# Changes to a nanobody against a Flavobacteriaceae carrier domain

The target was a carrier domain-containing protein from Flavobacteriaceae, possibly a single domain of it. Its binding site spanned helices and loops, with hydrophobic side chains lying among acidic ones.

Target sequence: MQTETDTKTKVKNYIIESTFDDVEKIKDDTLIFEEGILDSMGLLFLIEFLQEEFNLTTSDEELVVENFQSINNIIAFIESKM

Starting nanobody (VHH) sequence: DVQLVESGGGLVQPGGSLRLSCAASGFINSILAMGWFRQAPGKEREFIGAISLVYGNTYYAVSEKGRFTISRDNSKNTLYLQMNSLRPEDTAVYYCAASRSLAGYDDESNYDYWGQGTLVTVSS

In silico complex, binder last:
């Protein structure tokens, strides 16, 4: 059974592995699209990660930057679908 | 900030073709969809078509399917609208738009950034 702390750890590790940036610069509220950590192709791969790791699906109506623009937003999105 | 600049409009005879371009610049990382709209004199702005920058799918207004084609440059900075078999009712200002959302790709209210427009006149 996954805890909220486990979810955060998995998401944060994925974001860190997705970037060449300094790991210390990636905070829970870092705006990952505005900081250039992800772009639209990166969002596709994030969606695939969420499906594989959390068995989640996303609709086009849910594909808005605000749902995925920080680790905190991604965690809230995951929790809303559990 | 995102900037969109359309080009390629002009005067064309019925049955002719035009290719419109939309150059995007600025902070484009958060752009998930791009689309084309048009506004004829005295009419509401209407949706022509869009492309998802996440999945690569294209979507077209039912009435324009088959005559218009949306494509992208491999650099991903330029969106194109190829218009064939043009008719006088296609006369309009054509706008490029970009969105941070895939939701409601045919709804102009979901587009965050707009170009200045390029005029297409179809007349004999």

All structures and binding outcomes here were computed, not measured. Residues are numbered sequentially along each chain rather than by an antibody scheme. Each mutant was made from and compared with the current lead, initially the starting nanobody, which met the target through its binding loops CDR1, CDR2 and CDR3.

## 1. Ser101Phe

In this model, Ser101Phe appeared to leave the binder far worse at binding the target. The CDR3 serine had rested against target Val64, and the mutant could not be placed reliably. An aromatic ring may have been too bulky there.

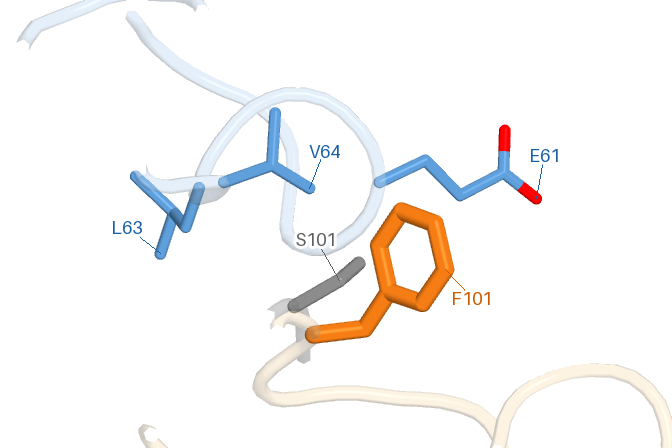
Ser101Phe, with the old side chain gray, the new one orange, and target Glu61, Leu63 and Val64 blue. In every panel, a dashed line is a polar contact in that particular model; the description keeps to bonds found in a majority of the models.

## 2. Arg100Tyr

Relative to the current lead, Arg100Tyr was predicted to bind worse. Arg100, in CDR3, had formed a salt bridge with target Glu66 and lain against target Val65, their backbones joined by a hydrogen bond. The mutant's pose was uncertain, but losing a positive charge beside an acidic residue was a plausible cost.

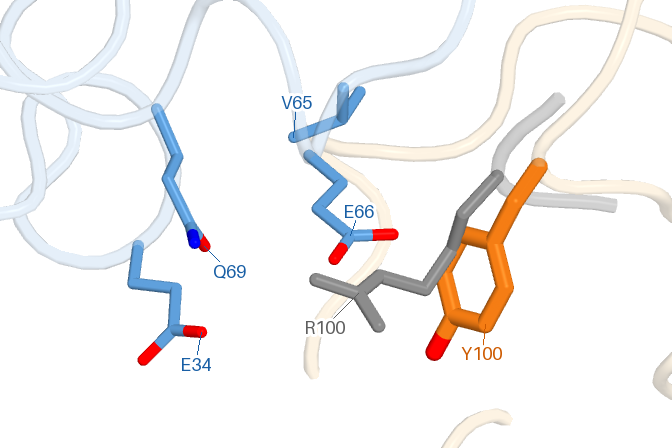
Arg100Tyr beside target Glu34, Val65, Glu66 and Gln69.

## 3. Tyr55Phe

Tyr55Phe left the binder's predicted hold on the target about as it was. Without its hydroxyl, the CDR2 ring still met target Leu44 and Leu63 and also reached Ile47. The added contact brought no clear advantage, and the current lead stayed.

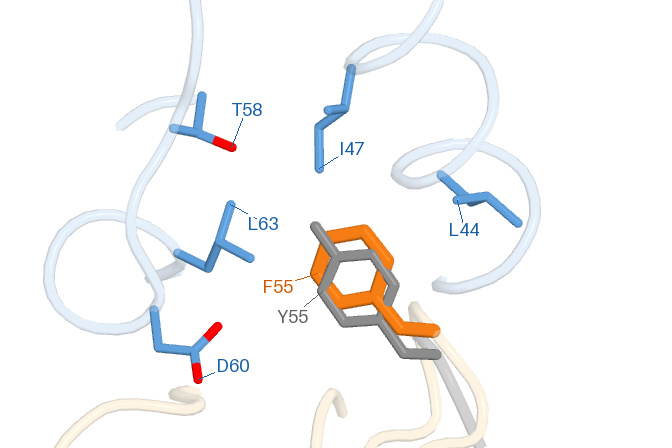
Tyr55Phe among target Leu44, Ile47, Asp60 and Leu63.

## 4. Asn29Ile

Asn29Ile appeared, in the model, to make the nanobody a poorer binder. The CDR1 asparagine had touched target Asp39, and no dependable pose emerged with isoleucine. A polar amide probably suited that carboxylate better than a branched hydrocarbon did.

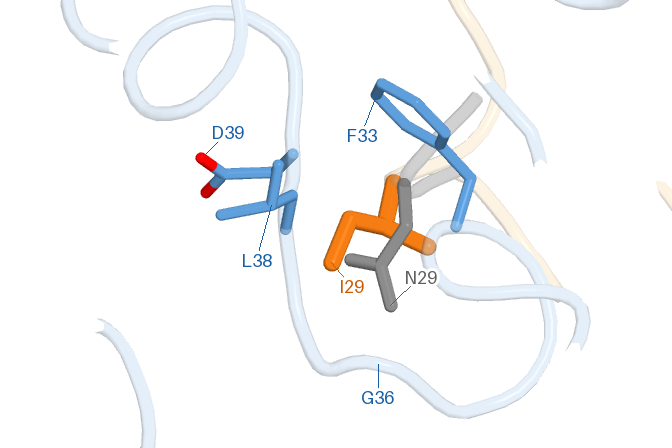
Asn29Ile laid onto the earlier pose, near target Phe33, Leu38 and Asp39.

## 5. Arg100Met

Against the current lead, Arg100Met was expected to bind far worse. Methionine is long and flexible like arginine but cannot form a salt bridge with target Glu66. The mutant's placement was unresolved, and length alone seemed insufficient.

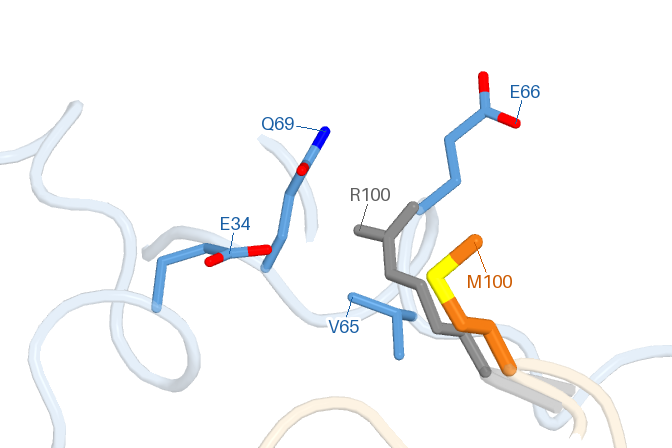
Arg100Met with target Glu34, Val65 and Glu66.

## 6. Arg100Phe

Arg100Phe loosened the modelled hold on the target. A ring might in principle have covered target Val65, as arginine had, but it offered no charge to Glu66. No trustworthy pose showed what it actually did.

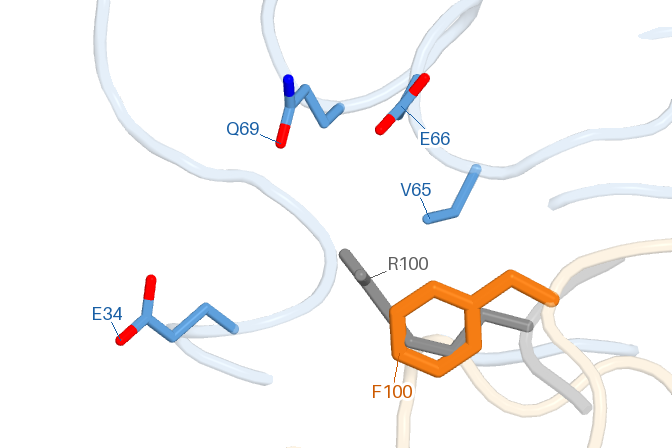
Arg100Phe near target Glu34, Val65 and Glu66.

## 7. Arg100Ile

In this model, Arg100Ile seemed to leave the binder much worse at binding. Arginine's contacts with target Val65 and Glu66 gave way to an uncertain pose. Aromatic and aliphatic replacements had now both fallen short, pointing to the missing charge as a shared cause.

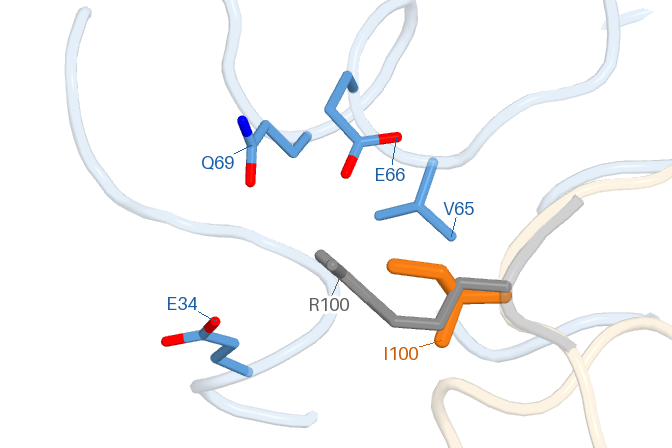
Arg100Ile overlaid on the earlier pose, with target Glu34, Val65 and Glu66.

## 8. Asp112Asn

Relative to the current lead, Asp112Asn was predicted to bind better, and it was carried forward. Neither residue at this CDR3 position touched the target consistently, so contacts did not explain the gain. Removing a negative charge may have eased repulsion from the acidic target or altered the loop's shape.

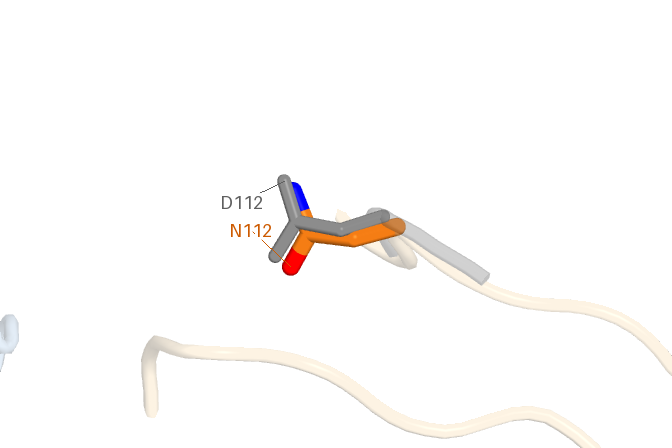
Asp112Asn, with no target residue close enough to be drawn.

## 9. Ser101Gly/Leu102Ile

Ser101Gly/Leu102Ile tightened the predicted hold, and both CDR3 changes joined Asp112Asn in the current lead. Where serine had leaned on target Val64, glycine only grazed Leu63 and Val64. Isoleucine preserved leucine's packing against target Asp60 and Leu63 and its backbone hydrogen bond with Leu63.

Elsewhere, binder Ala103 gained contact with target Asp60, while binder Phe27 lost contact with target Phe33 and Glu34. A flexible glycine beside a beta-branched residue may have let the loop settle differently, but neither change could be credited alone.

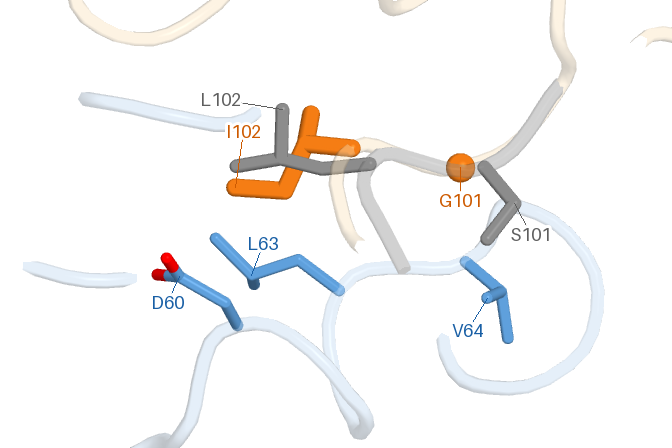
Ser101Gly/Leu102Ile beside target Asp60, Leu63 and Val64.

## 10. Arg100Glu

As modelled, Arg100Glu appeared to make binding far worse. The mutant had no well-defined placement. Reversing the charge probably turned the attraction to target Glu66 into repulsion.

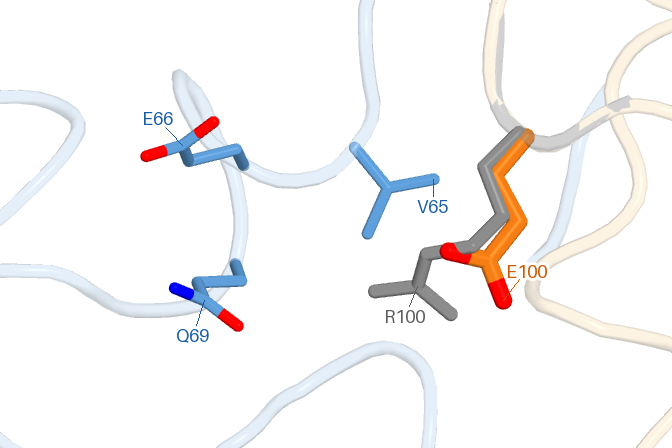
Arg100Glu with target Val65, Glu66 and Gln69.

## 11. Tyr55Phe

Compared with the current lead, Tyr55Phe was this time computed to bind better, and it was kept. Both rings lay against target Leu44 and Leu63. The less polar phenylalanine may have suited those leucines, but it had made little difference in mutant 3. Its benefit apparently depended on the intervening CDR3 changes, in a way the ring's contacts did not explain.

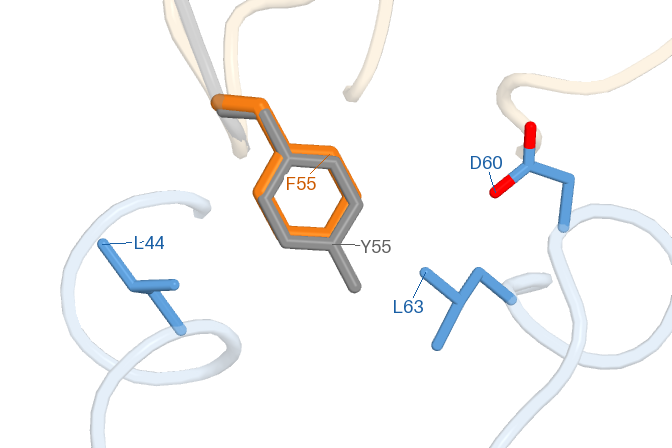
Tyr55Phe beside target Leu44, Asp60 and Leu63.

## 12. Ser30Leu

Ser30Leu left the computed hold about the same and was not adopted. This CDR1 position traded contact with target Val65 for Glu34. Binder Asn29 gained a hydrogen bond to the backbone of target Leu38, and binder Val54 reached target Ser40. However, binder Arg100 lost a salt bridge that it made with target Glu34 in the current lead, so gains and losses may have cancelled.

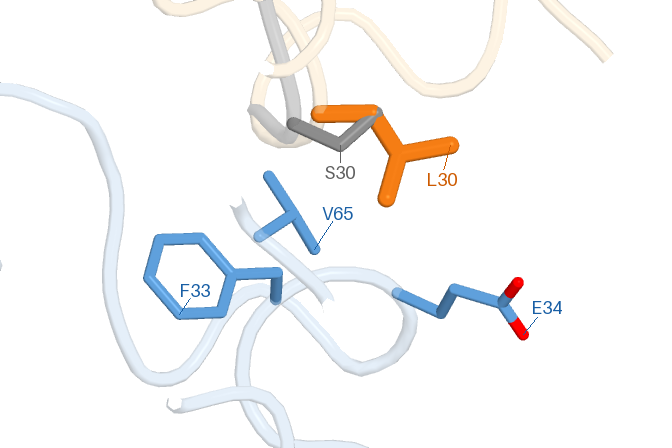
Ser30Leu near target Phe33, Glu34 and Val65.

## 13. Ala103Arg

In this model, Ala103Arg appeared to leave the nanobody a far poorer binder. The CDR3 alanine had sat against target Asp60 and Glu61. Arginine kept Glu61 and exchanged Asp60 for Val64, forming no salt bridge despite its acidic neighbours. A close fit seemed to matter more here than complementary charge.

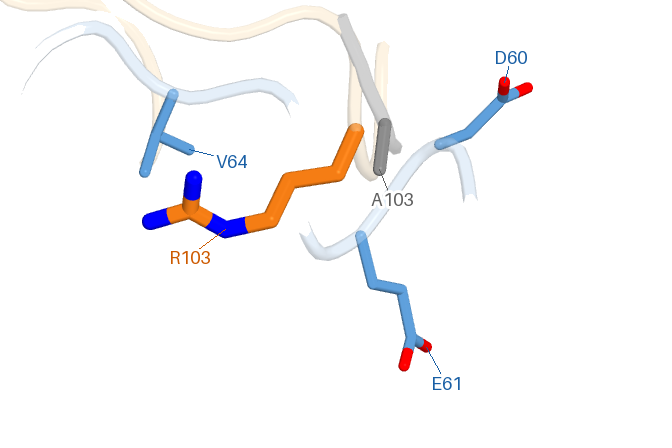
Ala103Arg among target Asp60, Glu61 and Val64.

## 14. Arg100Met

Relative to the current lead, Arg100Met was predicted to bind worse. This time the pose could be interpreted: methionine retained the packing and backbone hydrogen bond with target Val65 but lost the salt bridges to Glu34 and Glu66. That supported the inference that arginine's charged tip mattered beyond its packing.

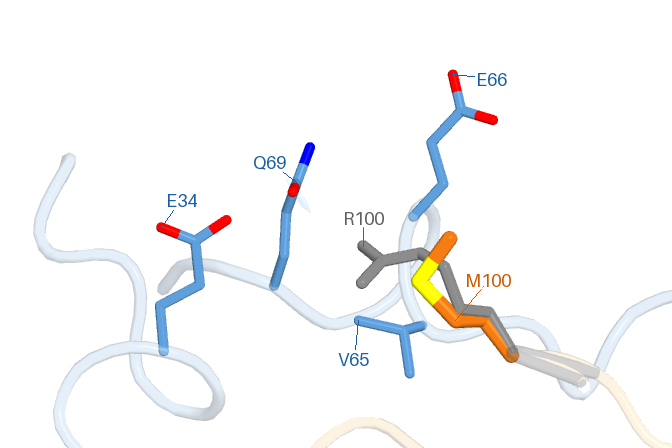
Arg100Met beside target Glu34, Val65, Glu66 and Gln69.

## 15. Ile102Ser

Ile102Ser left the predicted hold much looser. Isoleucine had pressed against target Asp60 and Leu63, whereas the serine mutant found no reliable pose. A small polar side chain probably could not replace that hydrophobic bulk beside Leu63.

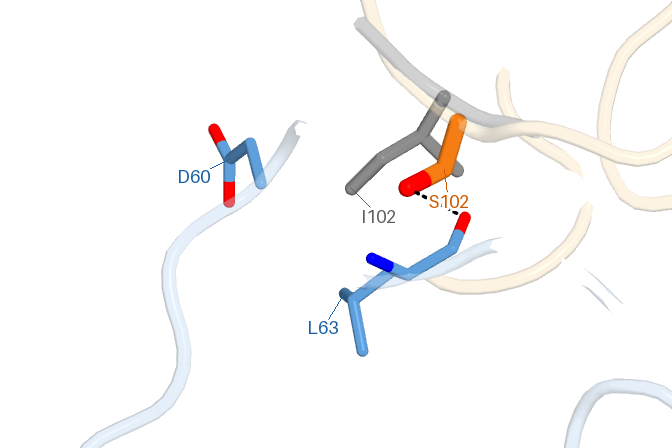
Ile102Ser with target Asp60 and Leu63.

## 16. Ile102Ala

Ile102Ala appeared to weaken binding in the model. Alanine still touched target Leu63 and kept the backbone hydrogen bond with it, but no longer reached Asp60. The loss was milder than with serine, suggesting that both nonpolar character and size counted.

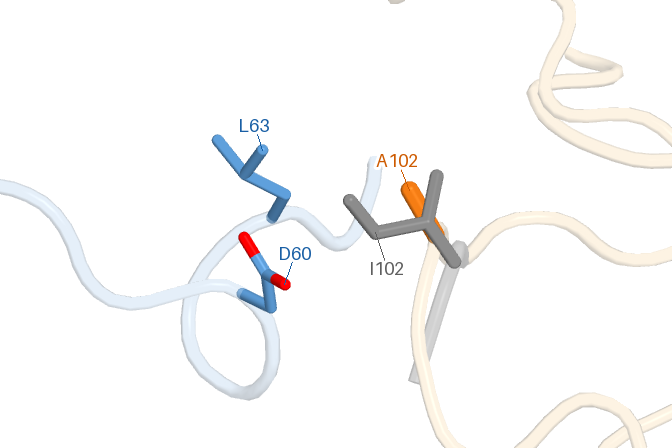
Ile102Ala near target Asp60 and Leu63.

## 17. Ile102Arg

Against the current lead, Ile102Arg was expected to bind far worse. Although target Asp60 offered a possible charge partner, the complex could not be modelled with confidence. A long, charged side chain was probably a poor substitute for compact packing against target Leu63.

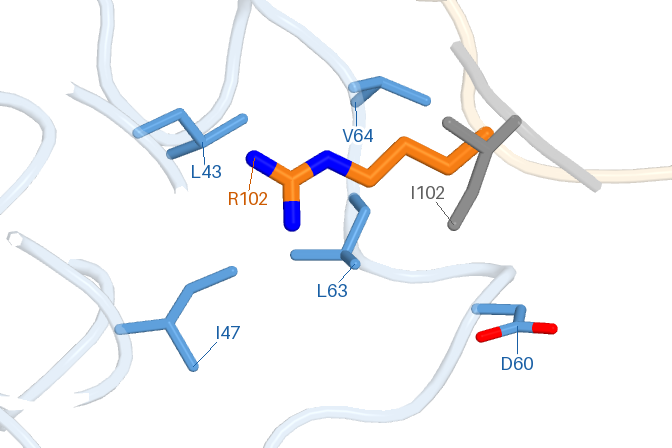
Ile102Arg laid onto the earlier pose, among target Leu43, Ile47, Asp60, Leu63 and Val64.

## 18. Val54Asp/Phe55Lys

Val54Asp/Phe55Lys left the modelled hold far looser. Both CDR2 residues had contacted target Leu44, with the phenylalanine also meeting Leu63, and the mutant's position was uncertain. Burying charges against leucines is costly and probably hurt here, though the effects of the two changes could not be separated.

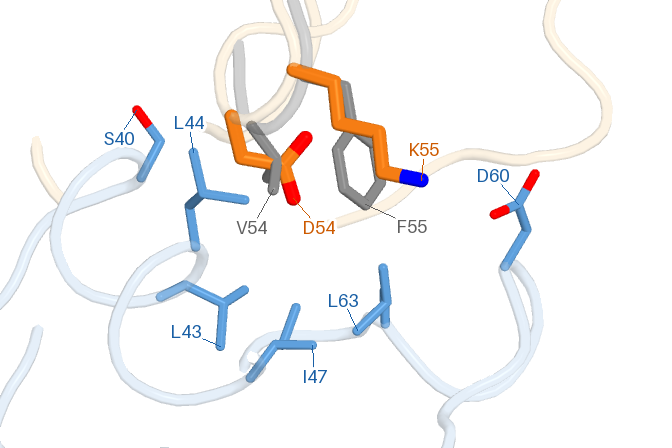
Val54Asp/Phe55Lys overlaid on the earlier pose, near target Ser40, Leu44, Asp60 and Leu63.

## The final design and what the target wants

The best design carried Tyr55Phe/Ser101Gly/Leu102Ile/Asp112Asn. It was predicted to bind far better than the starting nanobody, with moderate confidence in the modelled interface.

Final sequence: DVQLVESGGGLVQPGGSLRLSCAASGFINSILAMGWFRQAPGKEREFIGAISLVFGNTYYAVSEKGRFTISRDNSKNTLYLQMNSLRPEDTAVYYCAASRGIAGYDDESNYNYWGQGTLVTVSS

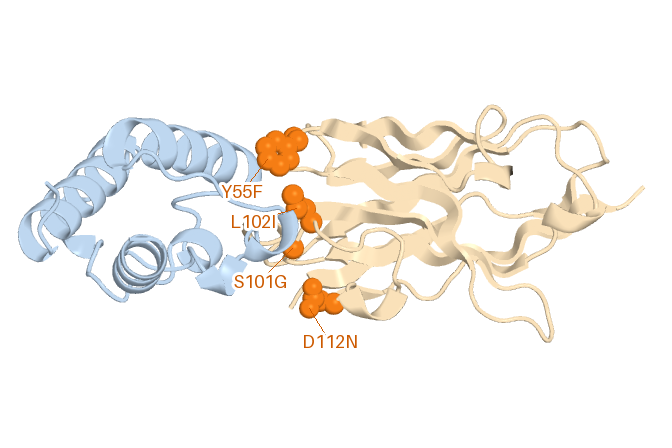
The whole final complex, with the target pale blue, the binder pale orange, and side chains that differ from the start as orange spheres.

The predictions favored a CDR3 that hydrogen-bonded backbone to backbone with target Val65 and Leu63, through binder positions 100 and 102. Position 100 did best as arginine, pairing with target Glu34 and Glu66. Position 102 called for a sizeable aliphatic side chain between small neighbours, with Gly101, Ile102 and Ala103 the best combination tried. Away from the interface, neutral asparagine was preferred to aspartate at binder position 112.

In CDR2, the predictions favored hydrophobic Val54 and Phe55 over the patch formed by target Leu44 and Leu63, and in CDR1, polar Asn29 beside target Asp39. Binder Leu32 lay against target Ser40, Leu43, Val64 and Val65, and the backbone of binder Leu53 hydrogen-bonded to target Ser40, but neither binder position was varied.

The predictions argued against replacing binder Arg100, adding bulk at 101 or 103, shrinking or charging 102, putting isoleucine at 29, or charging 54 and 55 together. Acidic as the site was, it rewarded arginine at position 100 but not at 102 or 103.